Designing a minibinder for a Deinococcus alkaline-shock protein

This site on the Deinococcus alkaline-shock protein poses a mixed chemical problem. A strand edge offers backbone hydrogen bonds, while the helix beside it mingles greasy side chains with polar and charged ones. A binder has to cover the nonpolar surface without stranding polar groups away from water.

Target sequence: MLNISKDVIIGIAGFTLQNVSGVKSPTKTIKVDREQDQVSLDLGLTISYGANLLKLCSEVQRSVAENIELMTGLKVRAVNVTVQSVVE

Starting design, an 89-residue minibinder: NKLRFILDKKKVFDDLEQPDGMKKGKLEFYYEDEEDEDEDGIIRFELEYEIKDDKAYITLYSEQSEEKIKKFAEEKLGIDIEDAIIEQV

Computed backbone of the complex, before any changes:
């Protein structure tokens, strides 16, 4: 049985973000709040200029939540996204 | 100021399926106004969305005018304001 730490959850989120087209460079911030079997995340992102922000951020939310739930069995309660920079 | 946009889910999220736990969300955007290199320089938009049935309910608020809020929605979020029901809240 897998022991799930916040660092593991952060790692899954970071890896997932590297594979989302339109998300630039490593995420500036990943904060995880866990209550028993439920997890909430706060992500700070840098996004490519010209991307549809809402679609991209929604894809980020979906992908991160799905990967965490698949790999850990925990329930993701929320993925809150802050777009901190939009770059060329 | 605070405006709510109601439109078909597909026009905002395309055919993307959201997990049950992600049918609501909060987004924050920090945007540099290129017209304004000096004053505040950074404009903050906060967005709350909810997907219910086939509709997307998008609440966008900012200290900016309603005109700038609508402009942000069109230009950066891809919301067609002519297809949306717009409510002041």

Every structure and outcome here is computed, and none is measured. At the start, binder residues K26, E28 and Y30 pair with the target's strand at V81 and V83, while the binder's core and loops meet the helix around target L54. Substitutions are always in the binder, and each design is compared with the parent sequence, the best so far.

Q: How should E28T rank against the parent sequence in binding the target?

A: Above it, by prediction, so it is kept. Threonine retains glutamate's backbone hydrogen bonds to target V81 and V83 and its contact with T82, while binder L77 gains contact with target L54. Threonine's preference for strands may help.

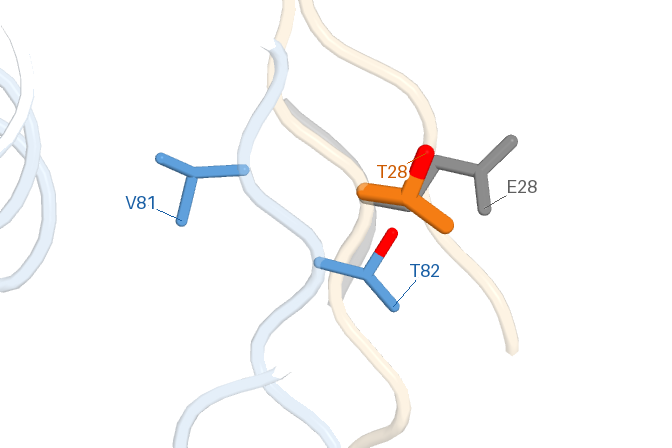
E28T beside target V81 and T82, with the old side chain gray, the new one orange and target residues blue. Each close-up shows one of several predicted models, with close polar atoms joined by dashes; the description keeps to bonds found in a majority of the models.

Q: Is L27M+I81L worse at binding than the parent sequence?

A: No, it is predicted to be better, and both substitutions are kept. Binder L27 touches target C57 and V81, whereas flexible methionine lies along the helix against L54, C57, S58 and Q61. That wider coverage is a plausible cause, although the change at binder position 81, which has no steady contact, is not tested separately.

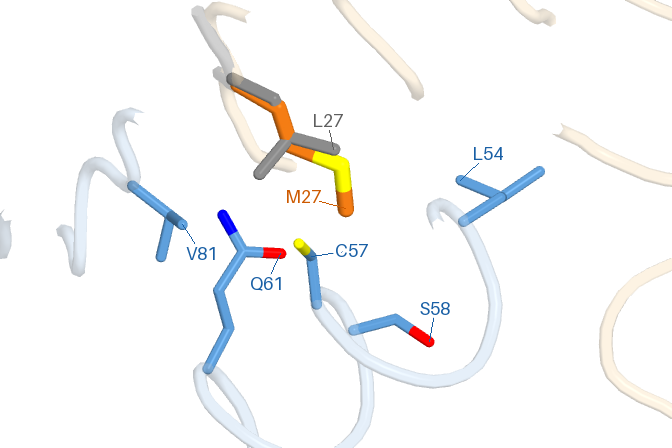
L27M with target L54, C57, S58, Q61 and V81.

Q: Is L47K+I58L a weaker or stronger partner?

A: Far weaker, the prediction suggests, and it is dropped. In the parent, binder L47 rests against target L54 and I58 grazes it; the variant has no reliable modelled pose. A charge in this greasy pocket is the likelier culprit, though I58L may contribute.

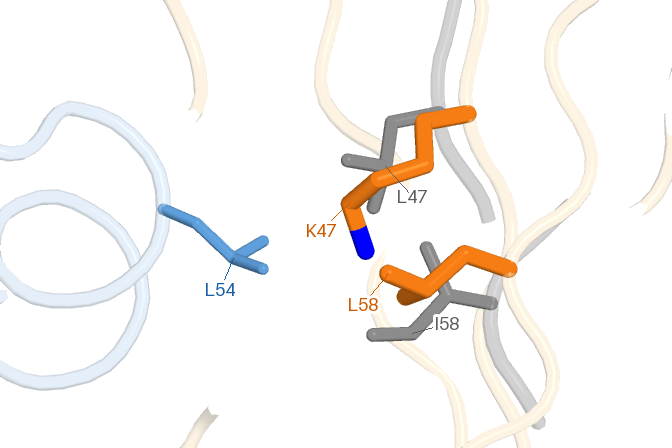
L47K+I58L near target L54.

Q: Where should K26E+F29T rank?

A: Far below the parent in predicted binding, so it is discarded. Binder position 26 loses its backbone-mediated hydrogen bonds to target Q61 and V81. Threonine at 29 still meets target V83 but no longer reaches L53, and binder M27 loses target S58 and Q61. Both strand pairing and nonpolar cover seem to suffer.

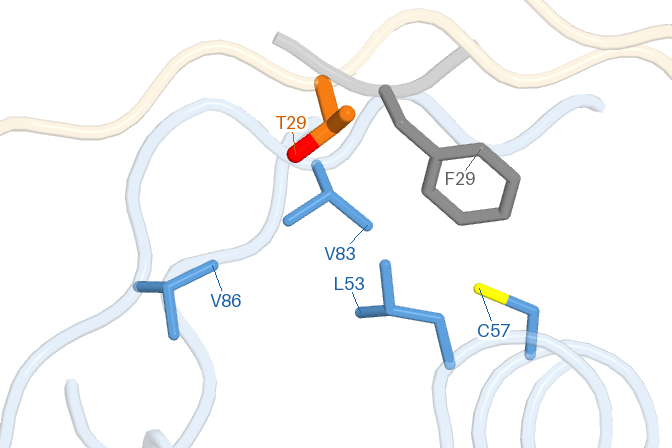
F29T with target L53, C57, V83 and V86.

Q: Is D14W+M22W a worse binder?

A: No, it is computed to be about equivalent, and the parent stays. Binder W14 touches target K55 but cannot form aspartate's salt bridge. W22 extends methionine's contacts with target Q61 and A65 to R62, V76, A78 and V79. Gains and losses may cancel, or neither may matter much.

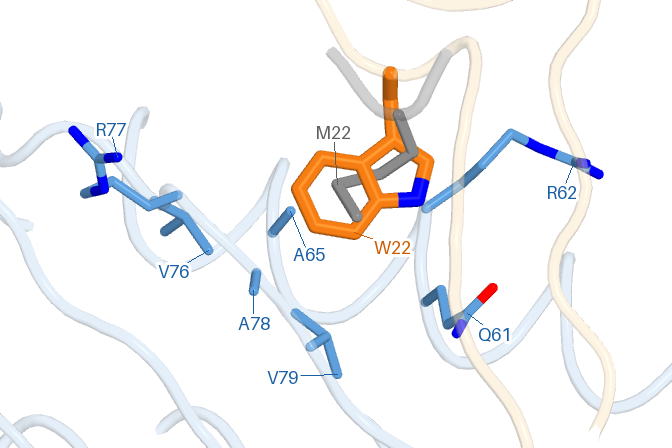
M22W with target Q61, R62, A65, V76, R77, A78 and V79.

Q: Does Q18M make a weaker or stronger partner?

A: Stronger, according to the prediction, and it becomes the parent. Binder Q18 has no steady contact in the preceding design, but methionine settles against target S58 and R62. It probably exploits the carbon-rich stem of arginine, a reminder that charged residues offer nonpolar surface too.

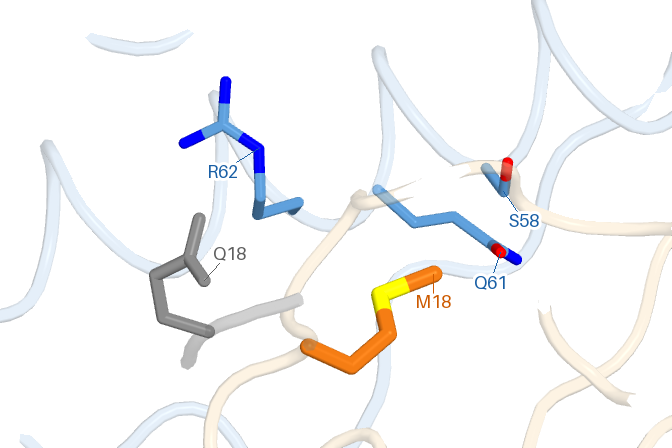
Q18M near target S58, Q61 and R62, with the old binder laid onto the new pose.

Q: How should M22I+T28E rank?

A: About level in predicted binding, so the parent stays. Binder I22 keeps target Q61 and A78 but gives up A65 and V79. Restored E28 adds a hydrogen bond to target T82, while binder K26 loses its pairing with target V81. Threonine's earlier advantage may therefore depend on context, or be offset here.

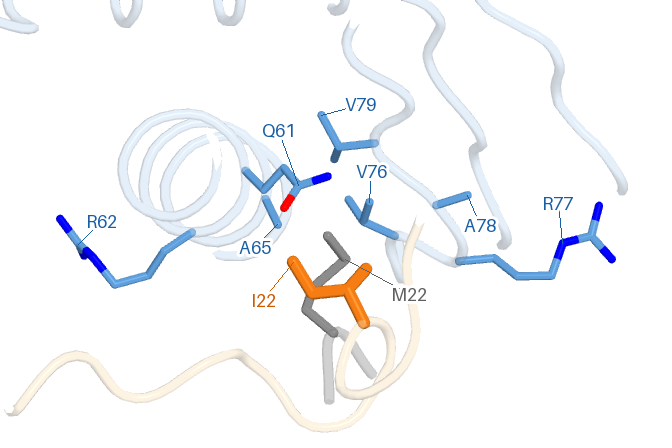
M22I with target Q61, R62, A65, V76, R77, A78 and V79.

Q: Is Y49Q worse at binding?

A: Yes, it is predicted to be worse, and is rejected. Binder Y49 lies against target Q61 and hydrogen-bonds to it; glutamine bonds to S58 instead. New backbone bonds form along the target strand, but binder F13, D14 and L16 lose helix contacts. The ring may support the surrounding interface.

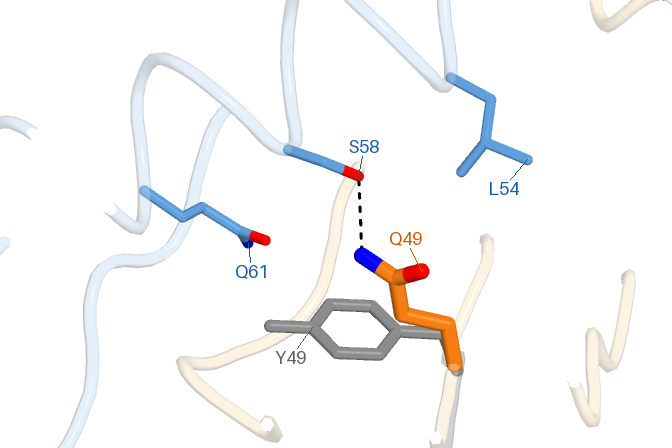
Y49Q with target L54, S58 and Q61.

Q: Is F29I+L77A a weaker or stronger partner?

A: Weaker, as modelled, and it is set aside. Binder I29 still meets target L53 and V83, as phenylalanine does. Binder A77 only skims the target, losing leucine's contact with L54 and the backbone hydrogen bond to N52. Trimming both side chains probably loosens the fit.

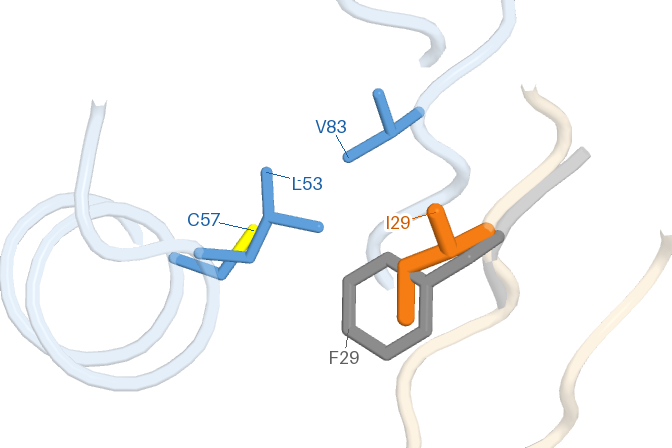
F29I with target L53, C57 and V83.

Q: Where does D14I+P19D rank?

A: Far below the parent in predicted binding, and it is dropped. Binder position 14 loses its salt bridge with target K55, position 19 loses target R62 and E66, and the pose shifts. Since D14W forfeits that bridge without an overall penalty, suspicion falls on replacing a rigid proline with a charge near target E66, though neither substitution is isolated.

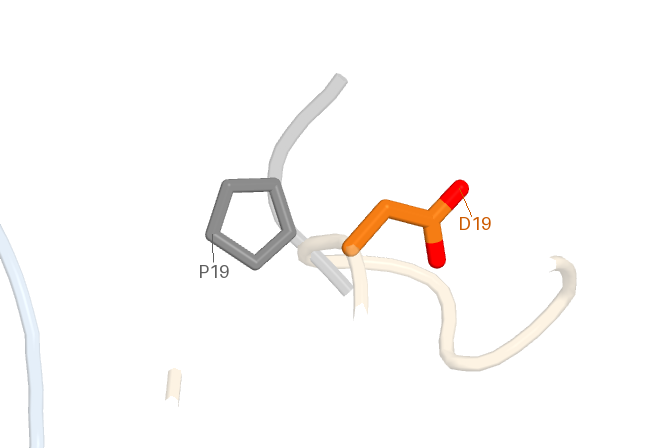
P19D, with the old binder laid onto the new pose and no target residue close enough to draw.

Q: Is K26R a worse binder?

A: No, it is predicted to be roughly equivalent, so lysine stays. Binder R26 keeps the backbone hydrogen bond to target Q61, although pairing with V81 drops out. Either long, positive side chain seems acceptable.

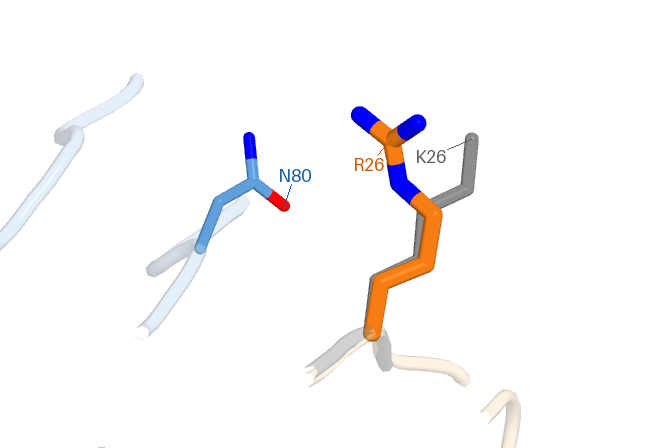
K26R beside target N80.

Q: Does V12A+K76N make a weaker or stronger partner?

A: Stronger, by prediction, and both substitutions carry forward. Binder A12 largely withdraws from target L54, and binder F13 gains contact with it. N76 preserves lysine's backbone bond and contact with target L53. The smaller alanine may let F13 settle in, but the credit cannot be divided.

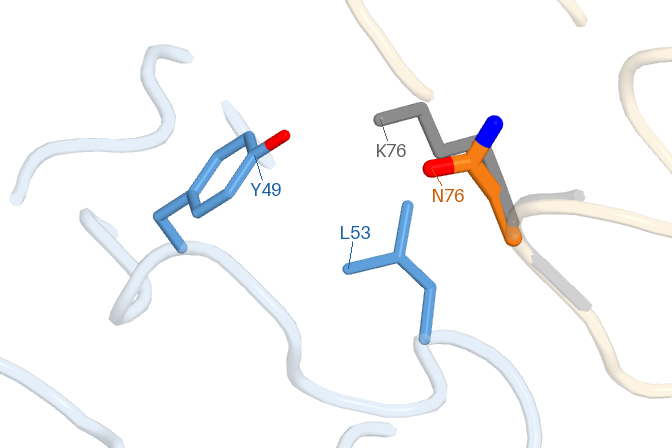
K76N beside the target's Y49 and L53.

Q: How should D14N+Y30F rank?

A: Level with the parent in computed binding, so it is not adopted. Binder N14 touches target K55 without a salt bridge, and binder K11 gains a backbone hydrogen bond to that lysine. F30 keeps tyrosine's contacts with target T82 and V83, suggesting that the hydroxyl is dispensable.

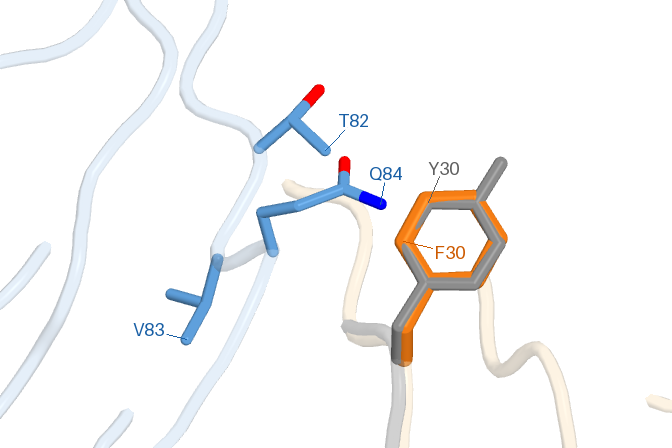
Y30F with target T82, V83 and Q84.

Q: Is F13W+F29W worse at binding?

A: Yes, far worse in the prediction, and it is discarded. Both tryptophans keep the old contacts, with binder W13 adding a hydrogen bond to target S58 and W29 reaching target C57. Yet binder L47 and I58 lose target L54, as if the larger rings prop the interface open.

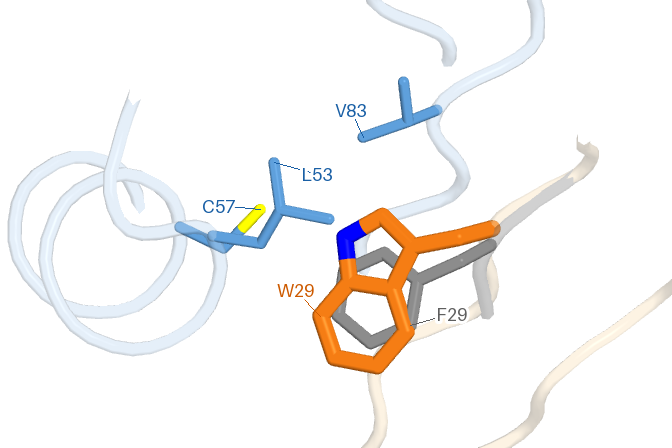
F29W with target L53, C57 and V83.

Q: Is M22L a weaker or stronger partner?

A: Apparently neither, as modelled, so methionine stays. Binder L22 keeps target A78 but loses Q61, A65 and V79. As with tryptophan and isoleucine, the extent of contact here seems to matter little.

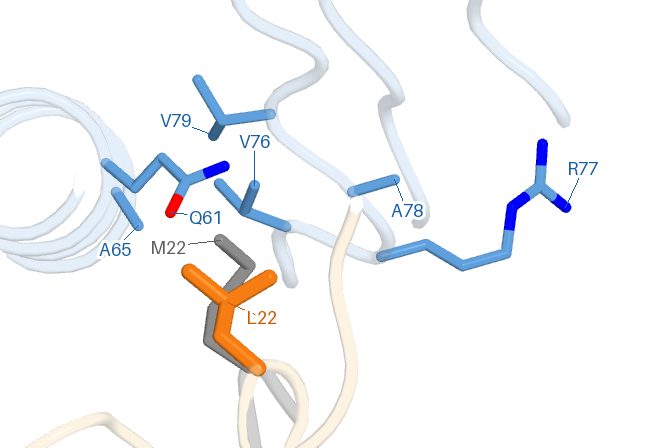
M22L with target Q61, A65, V76, R77, A78 and V79.

Q: Where should A12K+K26S rank?

A: Far below the parent in predicted binding, and it is rejected. Binder S26 keeps the backbone bond to target Q61 and adds a hydrogen bond to N80. However, binder K12 loses alanine's faint contact with target L54 and K55, and neighboring F13 and D14 lose contacts too. Charge repulsion from target K55 is possible, as is a cost of shortening binder residue 26.

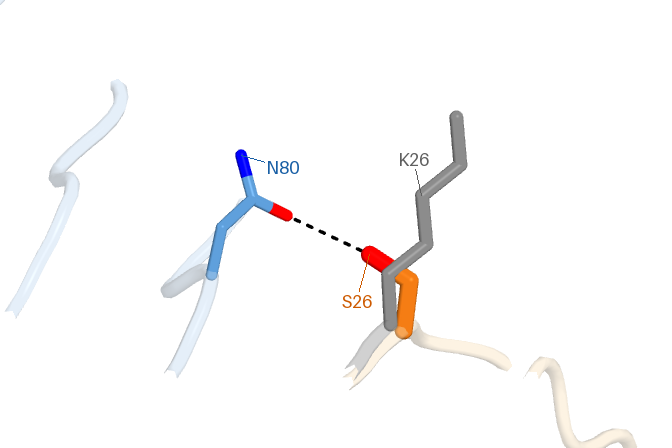
K26S beside target N80.

Q: Is N1G+Q64K a worse binder?

A: No, it is predicted to be better, and both are kept. Neither binder position touches the target steadily before or after, so the contacts do not explain the gain.

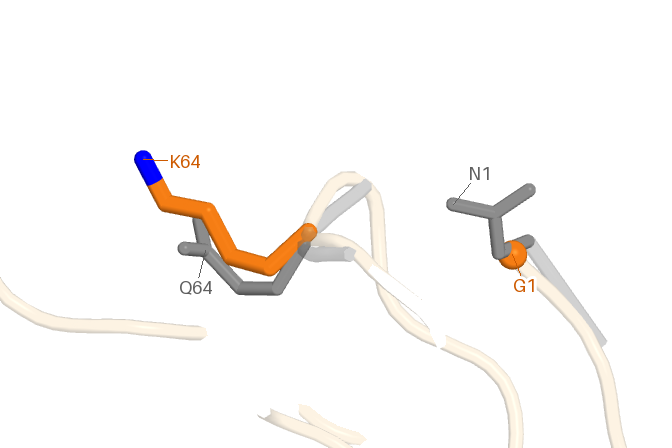
N1G+Q64K, with no target residue close enough to draw.

The best design carries N1G+V12A+Q18M+L27M+E28T+Q64K+K76N+I81L. It has a confidently modelled interface and is predicted to bind far better than the start.

Final sequence: GKLRFILDKKKAFDDLEMPDGMKKGKMTFYYEDEEDEDEDGIIRFELEYEIKDDKAYITLYSEKSEEKIKKFAEENLGIDLEDAIIEQV

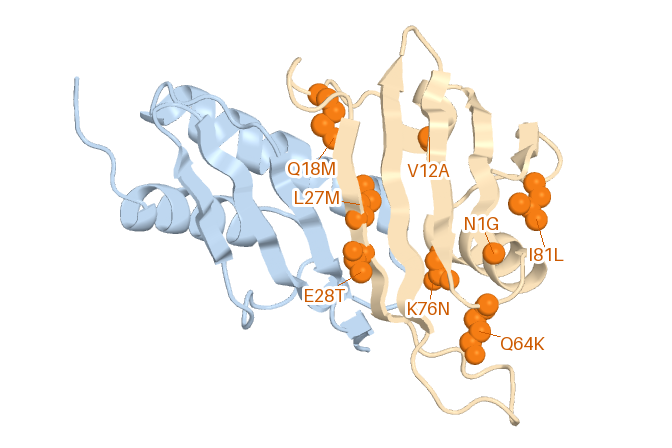
The final complex, with the target pale blue, the binder pale orange and side chains that differ from the start as orange spheres.

What does this target want? The predictions favor a binder strand that pairs with target V81 and V83 through positions 26, 28 and 30, with lysine or arginine at 26, threonine at 28 and an aromatic ring at 30. Beside it, they favor well-fitted nonpolar cover for target L53, L54 and C57, supplied by binder F13, M27, F29, L47, I58 and L77, with small alanine at 12 and the backbone of N76 bonding to target L53.

Farther along the target helix, they favor binder M18 and P19 against target R62, and tyrosine at binder position 49. Binder position 22 tolerates varied hydrophobic side chains, and the salt bridge to target K55 appears optional. The things to avoid, inferred mostly from paired substitutions, are new charges near target L54, shrinking or enlarging the core side chains, and replacing the loop proline with an acid. Extra contacts alone do not ensure better predicted binding.